Biochemist: The target is a DUF2007 domain-containing protein from Flavobacteriales: MNQDYILVYEGSLVYSNRIANELISKKINPIVKNTSESARLAGFGIVNEQIIRIFVHLDELVLSKKIIKNLEI

The starting binder is a nanobody, numbered sequentially along its chain: QVKLQESGGGLVQPGGSLRLSCASSVPIIIFSNLGWYRQAPGKQRELVAGIGLLDNANYADSVKGRFTISRDDAKNTVFLQMNSLTTEDTAVYYCNARRDYERSVENYWGQGTQVTVSS

Here is the predicted structure of the unmutated complex.
């Protein structure tokens, strides 16, 4: 369990890829998790198939918020 | 530890306005979500408004268009502007902050502030 990493985005794969790429370009290394497998296993079909969660280290929260907001998604 | 303190409640006439504040003892940017809940006598606590890290706000249907949630990260404070109040808005209003880690969630609650709408 990583208590120093905080959720900054939850949403689509497409937007998540854009966010992750931009963070990495600014030398921030996010943790990216796919949560859709739980919904599939519970019998929901494809409803939550591409829900992605992005976490960043506490020290990078202010910069990460600016970066993501500048993408205007 | 994390402490949330609500203020701004009180007695107001129908049609009036109140602005609630929630001061945090820690920077609010560390929370994945912040919000306001309310509980009227004999009812369950219900979500009123929430706001995410990216300033994305959501509202209960009963308050849309009348209430506005906002945040001031520099002051570590969350606000709820309440306009066009009715007696149905009478409740204790609670501030909530949520911090999502990879495998766990922490929720923090304030003590609440009473809002009473009465003539």
């Amino acid at each position: 369990m990583n208590q120093d990493y905080i959720l900054v985005y939850e949403g689509s794969l497409v937007y998540s890829n854009r966010i992750a790429n931009e963070l990495i370009s600014k030398k921030i290394n996010p943790i990216v998790k796919n949560t859709s497998e739980s919904a599939r296993l519970a019998g929901f079909g494809i409803v939550n198939e591409q829900i992605i969660r992005i976490f960043v280290h506490l020290d990078e929260l202010v910069l990460s918020k600016k970066i993501i907001k500048n993408l205007e998604i | 530890q994390v402490k949330l303190q609500e203020s701004g409640g009180g007695l107001v006439q129908p049609g009036g306005s109140l602005r609630l504040s929630c001061a945090s003892s820690v920077p609010i940017i560390i929370f994945s979500n912040l919000g306001w809940y309310r509980q009227a006598p004999g009812k369950q606590r219900e979500l009123v408004a929430g706001i995410g890290l990216l300033d994305n706000a959501n509202y209960a249907d009963s308050v849309k268009g009348r209430f506005t949630i906002s945040r001031d990260d520099a002051k570590n404070t969350v606000f709820l502007q309440m306009n066009s109040l009715t007696t149905e808005d009478t409740a204790v209003y609670y501030c909530n902050a949520r911090r999502d880690y990879e495998r766990s969630v922490e929720n923090y609650w304030g003590q609440g502030t009473q809002v009473t709408v009465s003539s």

Where do they meet?

Structural biologist: The structures and binding effects here all come from computation, and none is an experimental finding. The binder's CDR1 lies against target helix residues L61, V62 and K65. CDR2 reaches target V8, Y9, K65, I68 and K69, while CDR3 runs along the target's strands, meeting I6, L7, I31, K33, R53 and F55.

Biochemist: What does L to G at position 54, in CDR2, do?

Structural biologist: Predicted binding is about unchanged. Leucine rests against target Y9 and I68, whereas glycine makes no lasting contact. The pose shifts, and binder L53 picks up target L7 and Y9, perhaps compensating. The starting design remains the running best.

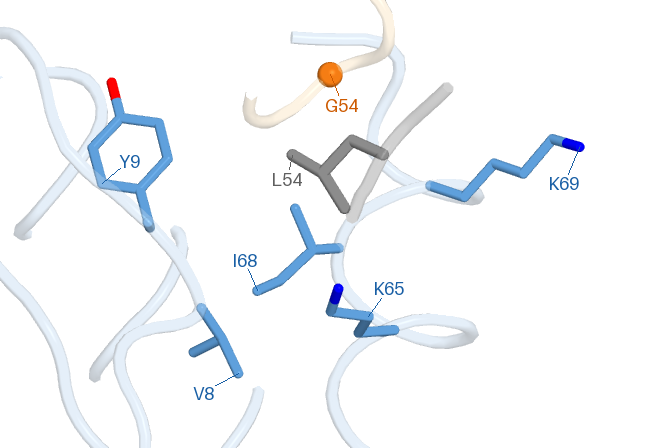
L to G at position 54 is shown near target Y9 and I68, with the old side chain gray, the new orange and target residues blue. Only one of the repeated predictions is pictured each time, with dashes for its possible hydrogen bonds; the text counts only contacts that most of the models share.

Biochemist: And S to P at position 104, in CDR3?

Structural biologist: It is predicted to weaken binding greatly. Serine only grazes target Q3, yet the proline variant cannot be placed reliably. Proline restricts the backbone, so it may disturb the loop's shape.

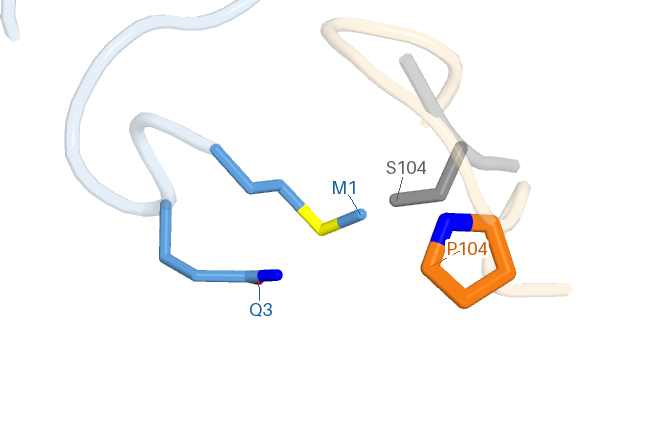
S to P at position 104 is overlaid on the earlier pose, near target M1 and Q3.

Biochemist: What about D to G at position 100, in the same loop?

Structural biologist: The predicted effect is negative. Aspartate forms a salt bridge with target R53 and lies against target L7, their backbones hydrogen-bonded. With glycine, the binding pose is uncertain, suggesting that aspartate anchors the loop.

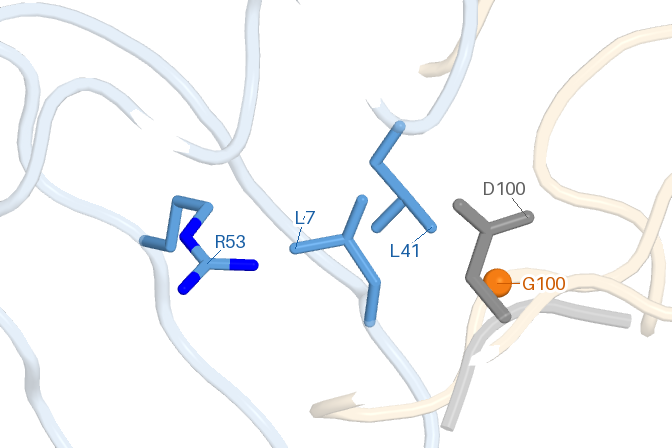
D to G at position 100 is shown with target L7 and R53.

Biochemist: Suppose CDR3 takes R to E at position 103?

Structural biologist: That is predicted to strengthen binding. Arginine has no steady partner, while glutamate forms a salt bridge with target K33. An acid plausibly suits that lysine better, although CDR2's contacts also rearrange. This variant becomes the running best.

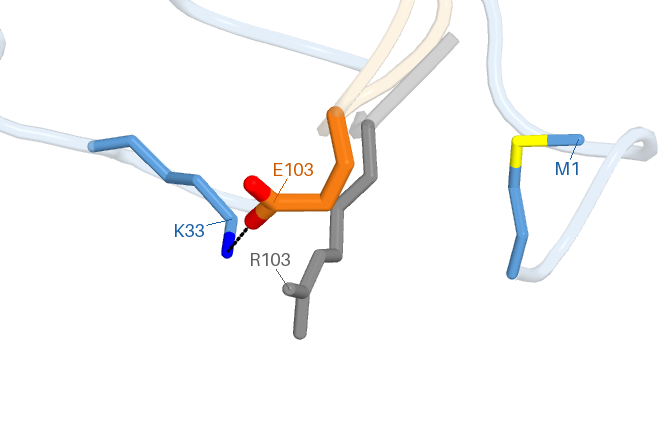
R to E at position 103 is shown with target M1 and K33.

Biochemist: On that background, how does L to D at position 53 fare?

Structural biologist: In silico, it is roughly a tie. This CDR2 leucine covers target L7, V8 and Y9, whereas aspartate pairs with target K65. That salt bridge and new contacts elsewhere may offset the lost packing. Leucine stays.

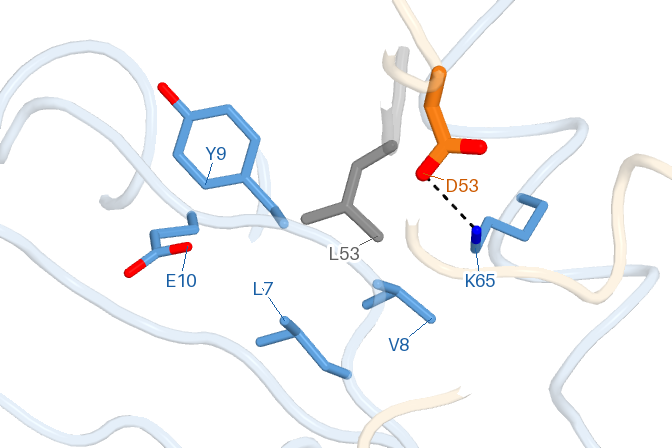
L to D at position 53 is shown with target L7, V8, Y9 and K65.

Biochemist: What happens with D to P at position 100?

Structural biologist: It underperforms in silico. Proline still touches target L7 but cannot form the salt bridge with target R53. The pose also moves, and binder I29 loses target V62 and K65.

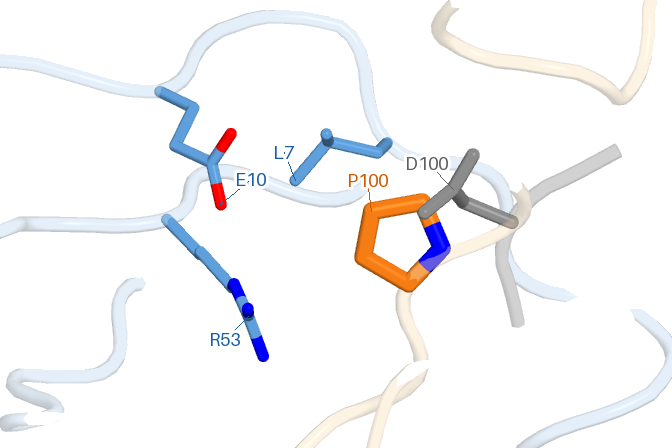
D to P at position 100 is shown with target L7 and R53.

Biochemist: And D to N at position 100?

Structural biologist: That is expected to hurt. Asparagine is nearly aspartate's shape, and it both touches target L7 and hydrogen-bonds to its backbone. The salt bridge with target R53 is missing, which points to the charge as what matters.

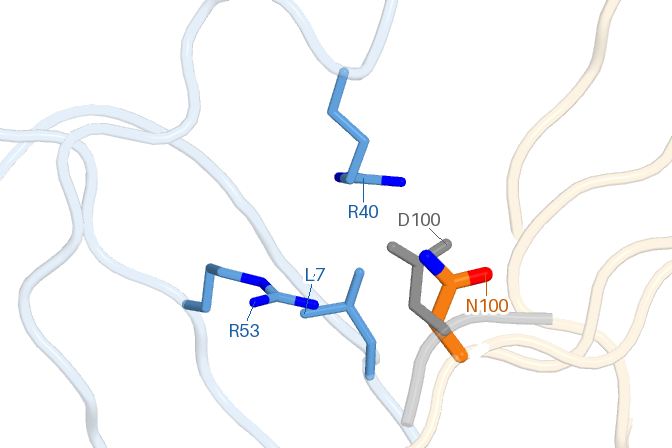
D to N at position 100 is shown with target L7, R40 and R53.

Biochemist: How about S to F at position 104?

Structural biologist: Little changes in predicted binding. Serine now brushes target M1, and phenylalanine settles against target Q3 without evident benefit. The position seems to tolerate bulk much better than proline's constraint. Serine is kept.

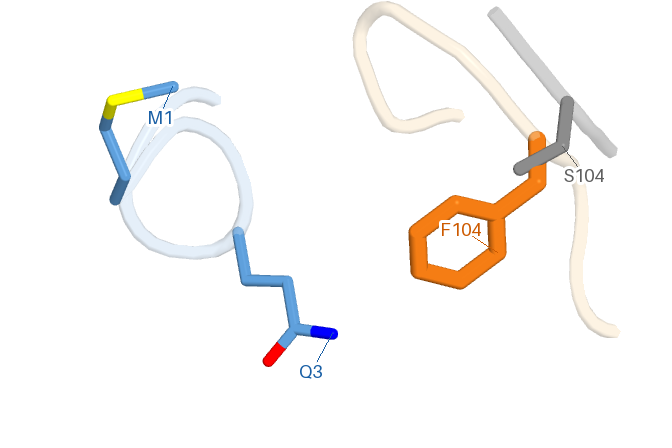
S to F at position 104 is shown with target M1 and Q3.

Biochemist: What does R to W at position 99, in CDR3, do?

Structural biologist: It is predicted to weaken binding. Arginine only skims target Q3 and I6. Tryptophan lies against that I6, and binder E102 gains a backbone hydrogen bond with target Y5. Those gains do not explain the result, though the large ring may fit the loop poorly.

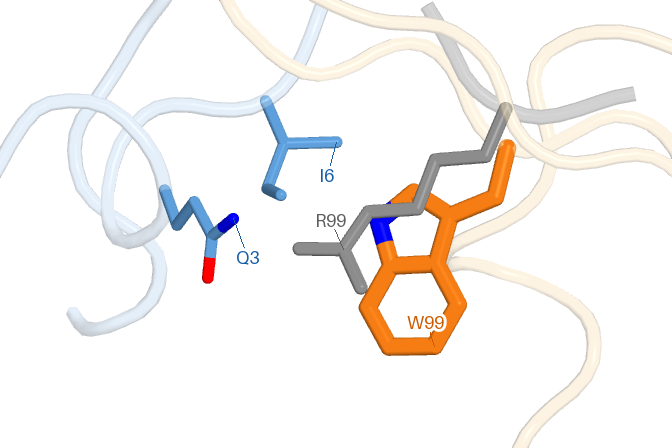
R to W at position 99 is shown with target Q3 and I6.

Biochemist: And L to F at position 54?

Structural biologist: Here the predicted effect is negative. Leucine contacts target Y9 in the running best, and phenylalanine contacts target I68 instead. Since glycine was tolerated earlier, accommodating the ring may be a greater problem than losing leucine.

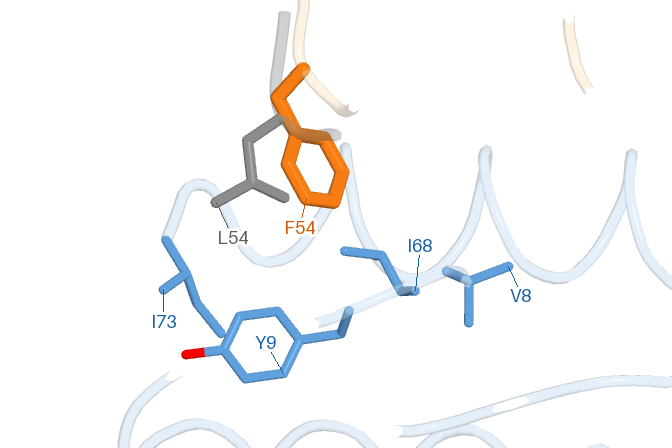
L to F at position 54 is shown with target Y9 and I68.

Biochemist: What about D to H at position 100?

Structural biologist: The variant underperforms in silico. Histidine keeps contact with target L7, but the salt bridge to target R53 disappears, as does the one between binder E103 and target K33. Every replacement so far removes this negative charge and fares worse, so aspartate stays.

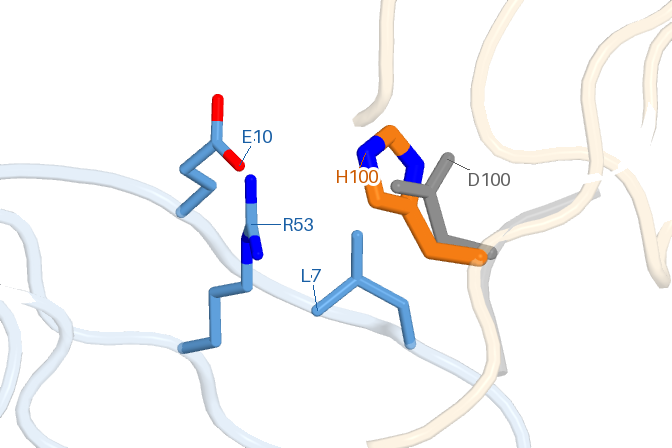
D to H at position 100 is shown with target L7 and R53.

Biochemist: In CDR2, what does N to R at position 56 do?

Structural biologist: It is expected to help. Asparagine makes no consistent contact, whereas arginine hydrogen-bonds to the backbone of I73, the last residue in the target sequence. Its length probably brings a hydrogen-bond donor within reach. The running best now carries R56 and E103.

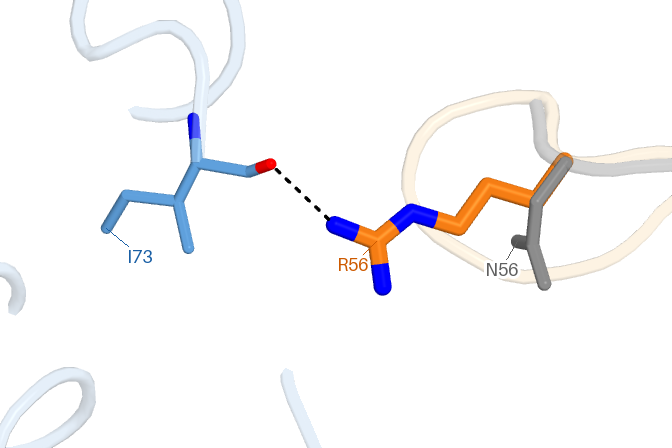
N to R at position 56 is shown with target I73.

Biochemist: And E to A at position 102, in CDR3?

Structural biologist: That is predicted to weaken binding. Glutamate lies across target I31, K33 and F55. Alanine retains F55 and makes a backbone hydrogen bond with K33, but no longer reaches I31. The shorter side chain probably covers too little of this surface, and it also removes an acid near the lysine.

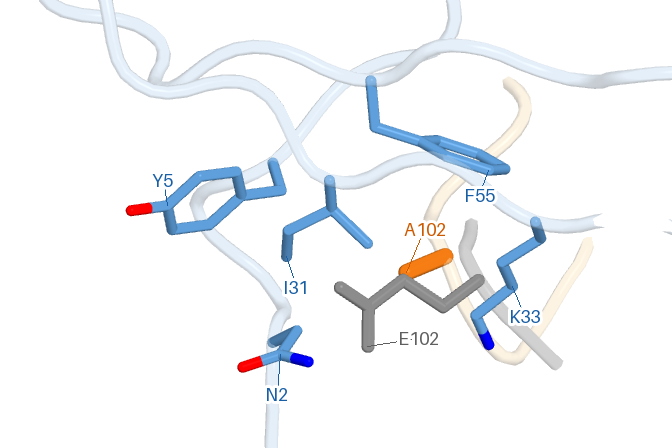
E to A at position 102 is shown with target I31, K33 and F55.

Biochemist: How does S to F at position 32, in CDR1, fare?

Structural biologist: It performs about equally in silico. Serine hardly reaches target L7, while phenylalanine spreads over target L7, V8 and Y9. However, binder L53 loses target L7 and E10, so the two may compete for one patch. The mutation is not kept.

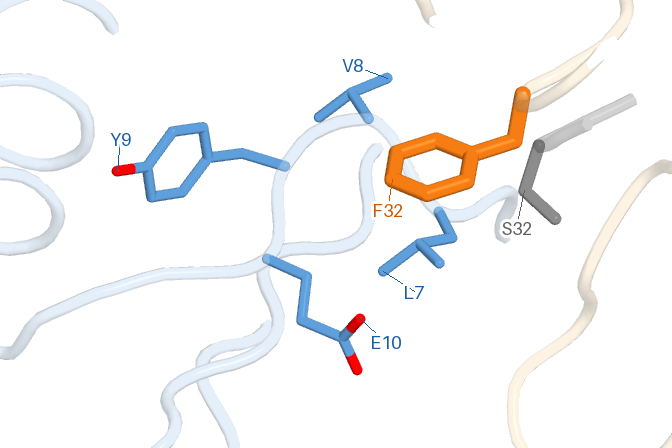
S to F at position 32 is shown with target L7, V8, Y9 and E10.

Biochemist: What about L to I at position 53?

Structural biologist: The predicted effect is strongly negative. Leucine touches target L7, V8, Y9 and E10, and isoleucine keeps all but E10. That hardly explains so large a drop, especially as aspartate was tolerated. Isoleucine branches closer to the backbone than either, which might strain the loop.

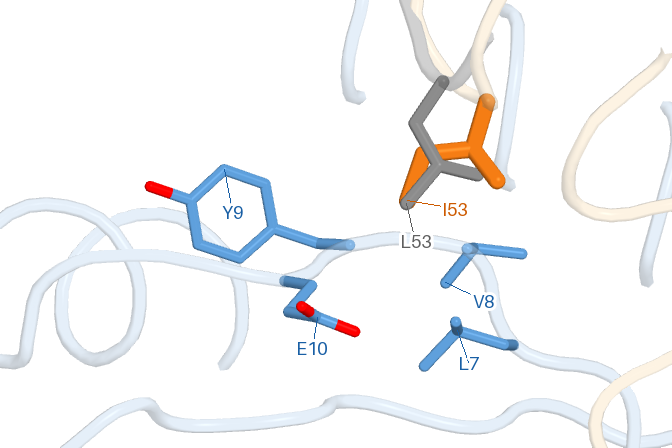
L to I at position 53 is shown with target L7, V8, Y9 and E10.

Biochemist: And R to V at position 56?

Structural biologist: It is expected to hurt. Valine's side chain cannot replace arginine's hydrogen bond to the backbone of target I73 and, like the original asparagine, finds no stable partner. That supports a need for a long donor here.

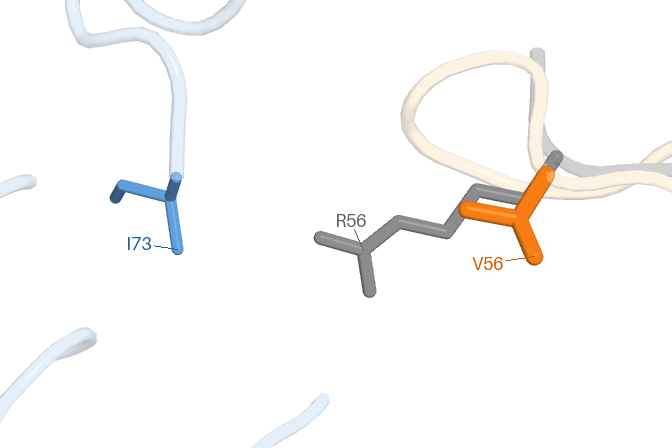
R to V at position 56 is shown with target I73.

Biochemist: What happens with R to A at position 99?

Structural biologist: This variant outperforms the running best in silico and replaces it. Arginine had been hydrogen-bonding to the backbone of target Q3, and alanine has no steady contact. However, binder D100 regains its backbone hydrogen bond with target L7, and binder Y101 meets target I6. Together with the tryptophan result, this suggests that a small residue lets its neighbors settle.

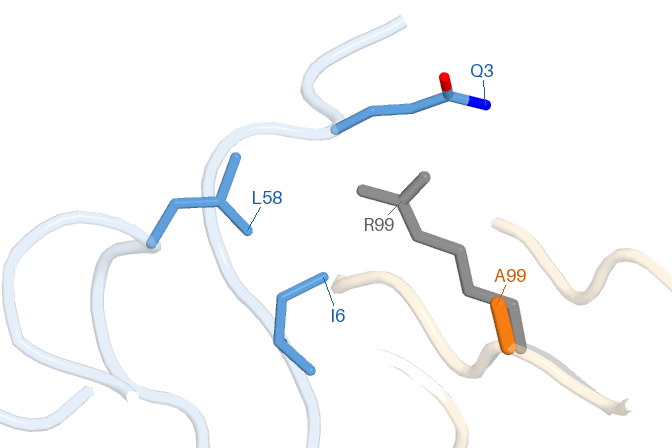
R to A at position 99 is shown with target Q3, I6 and L58.

Biochemist: How about I to H at position 29, in CDR1?

Structural biologist: Predicted binding stays about level. Histidine keeps isoleucine's contacts with target L61 and V62 and the backbone hydrogen bond to target K65, losing only the packing against that lysine. The position seems to accept a more polar residue, but isoleucine remains.

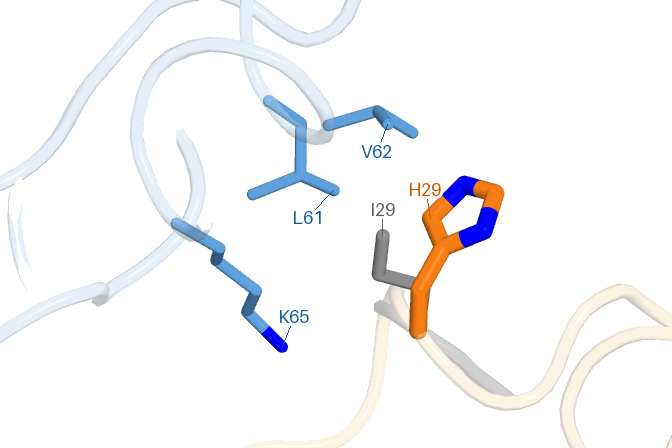
I to H at position 29 is shown with target L61, V62 and K65.

Biochemist: And E to D at position 103?

Structural biologist: The predicted effect is essentially neutral. Glutamate now only grazes target K33, while aspartate forms a salt bridge with it. Either acid serves, so the earlier gain may owe more to reversing the charge than to one fixed pairing. Glutamate stays.

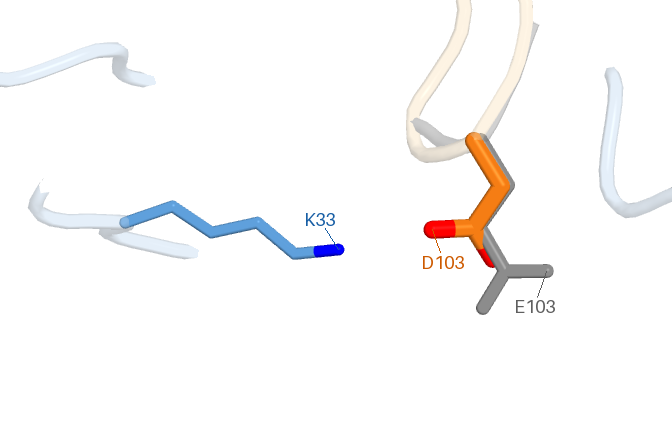
E to D at position 103 is shown with target K33.

Biochemist: Which design comes out best overall?

Structural biologist: It combines N to R at position 56, R to A at position 99 and R to E at position 103. It far outperforms the start in silico, and its interface is modelled with confidence: QVKLQESGGGLVQPGGSLRLSCASSVPIIIFSNLGWYRQAPGKQRELVAGIGLLDRANYADSVKGRFTISRDDAKNTVFLQMNSLTTEDTAVYYCNARADYEESVENYWGQGTQVTVSS

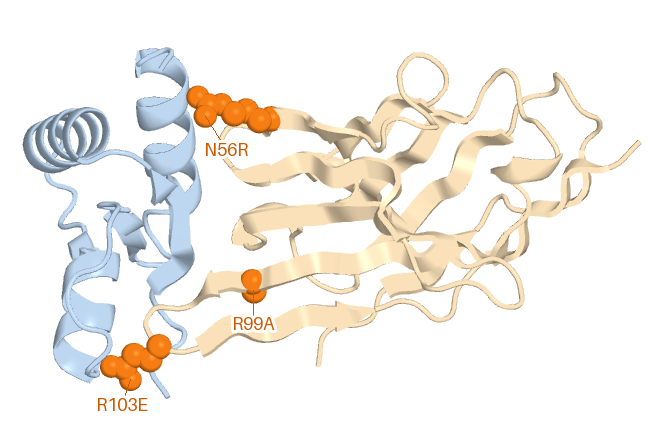
The final complex has the target pale blue, the binder pale orange and the side chains that differ from the start as orange spheres.

Biochemist: So what does this target want from a binder?

Structural biologist: The predictions favor acids in CDR3 facing the target's basic strand residues: aspartate at 100 for target R53, glutamate at 102 across target I31 and K33, and either acid at 103. They favor a small residue at 99, with binder Y101 against target Q3 and I6, and arginine at 56 to reach the backbone of target I73.

Binder L53 covers target L7 to Y9, though aspartate does about as well by pairing with target K65. Binder I29 and I30 lie against the target helix around L61, and binder D55 pairs with target K69, although positions 30, 55 and 101 were never varied.

The predictions argue against losing the charge at 100, alanine at 102, proline at 104, isoleucine at 53, valine at 56, phenylalanine at 54 and tryptophan at 99. Extra aromatic contact at 32 or 104 brings no predicted gain.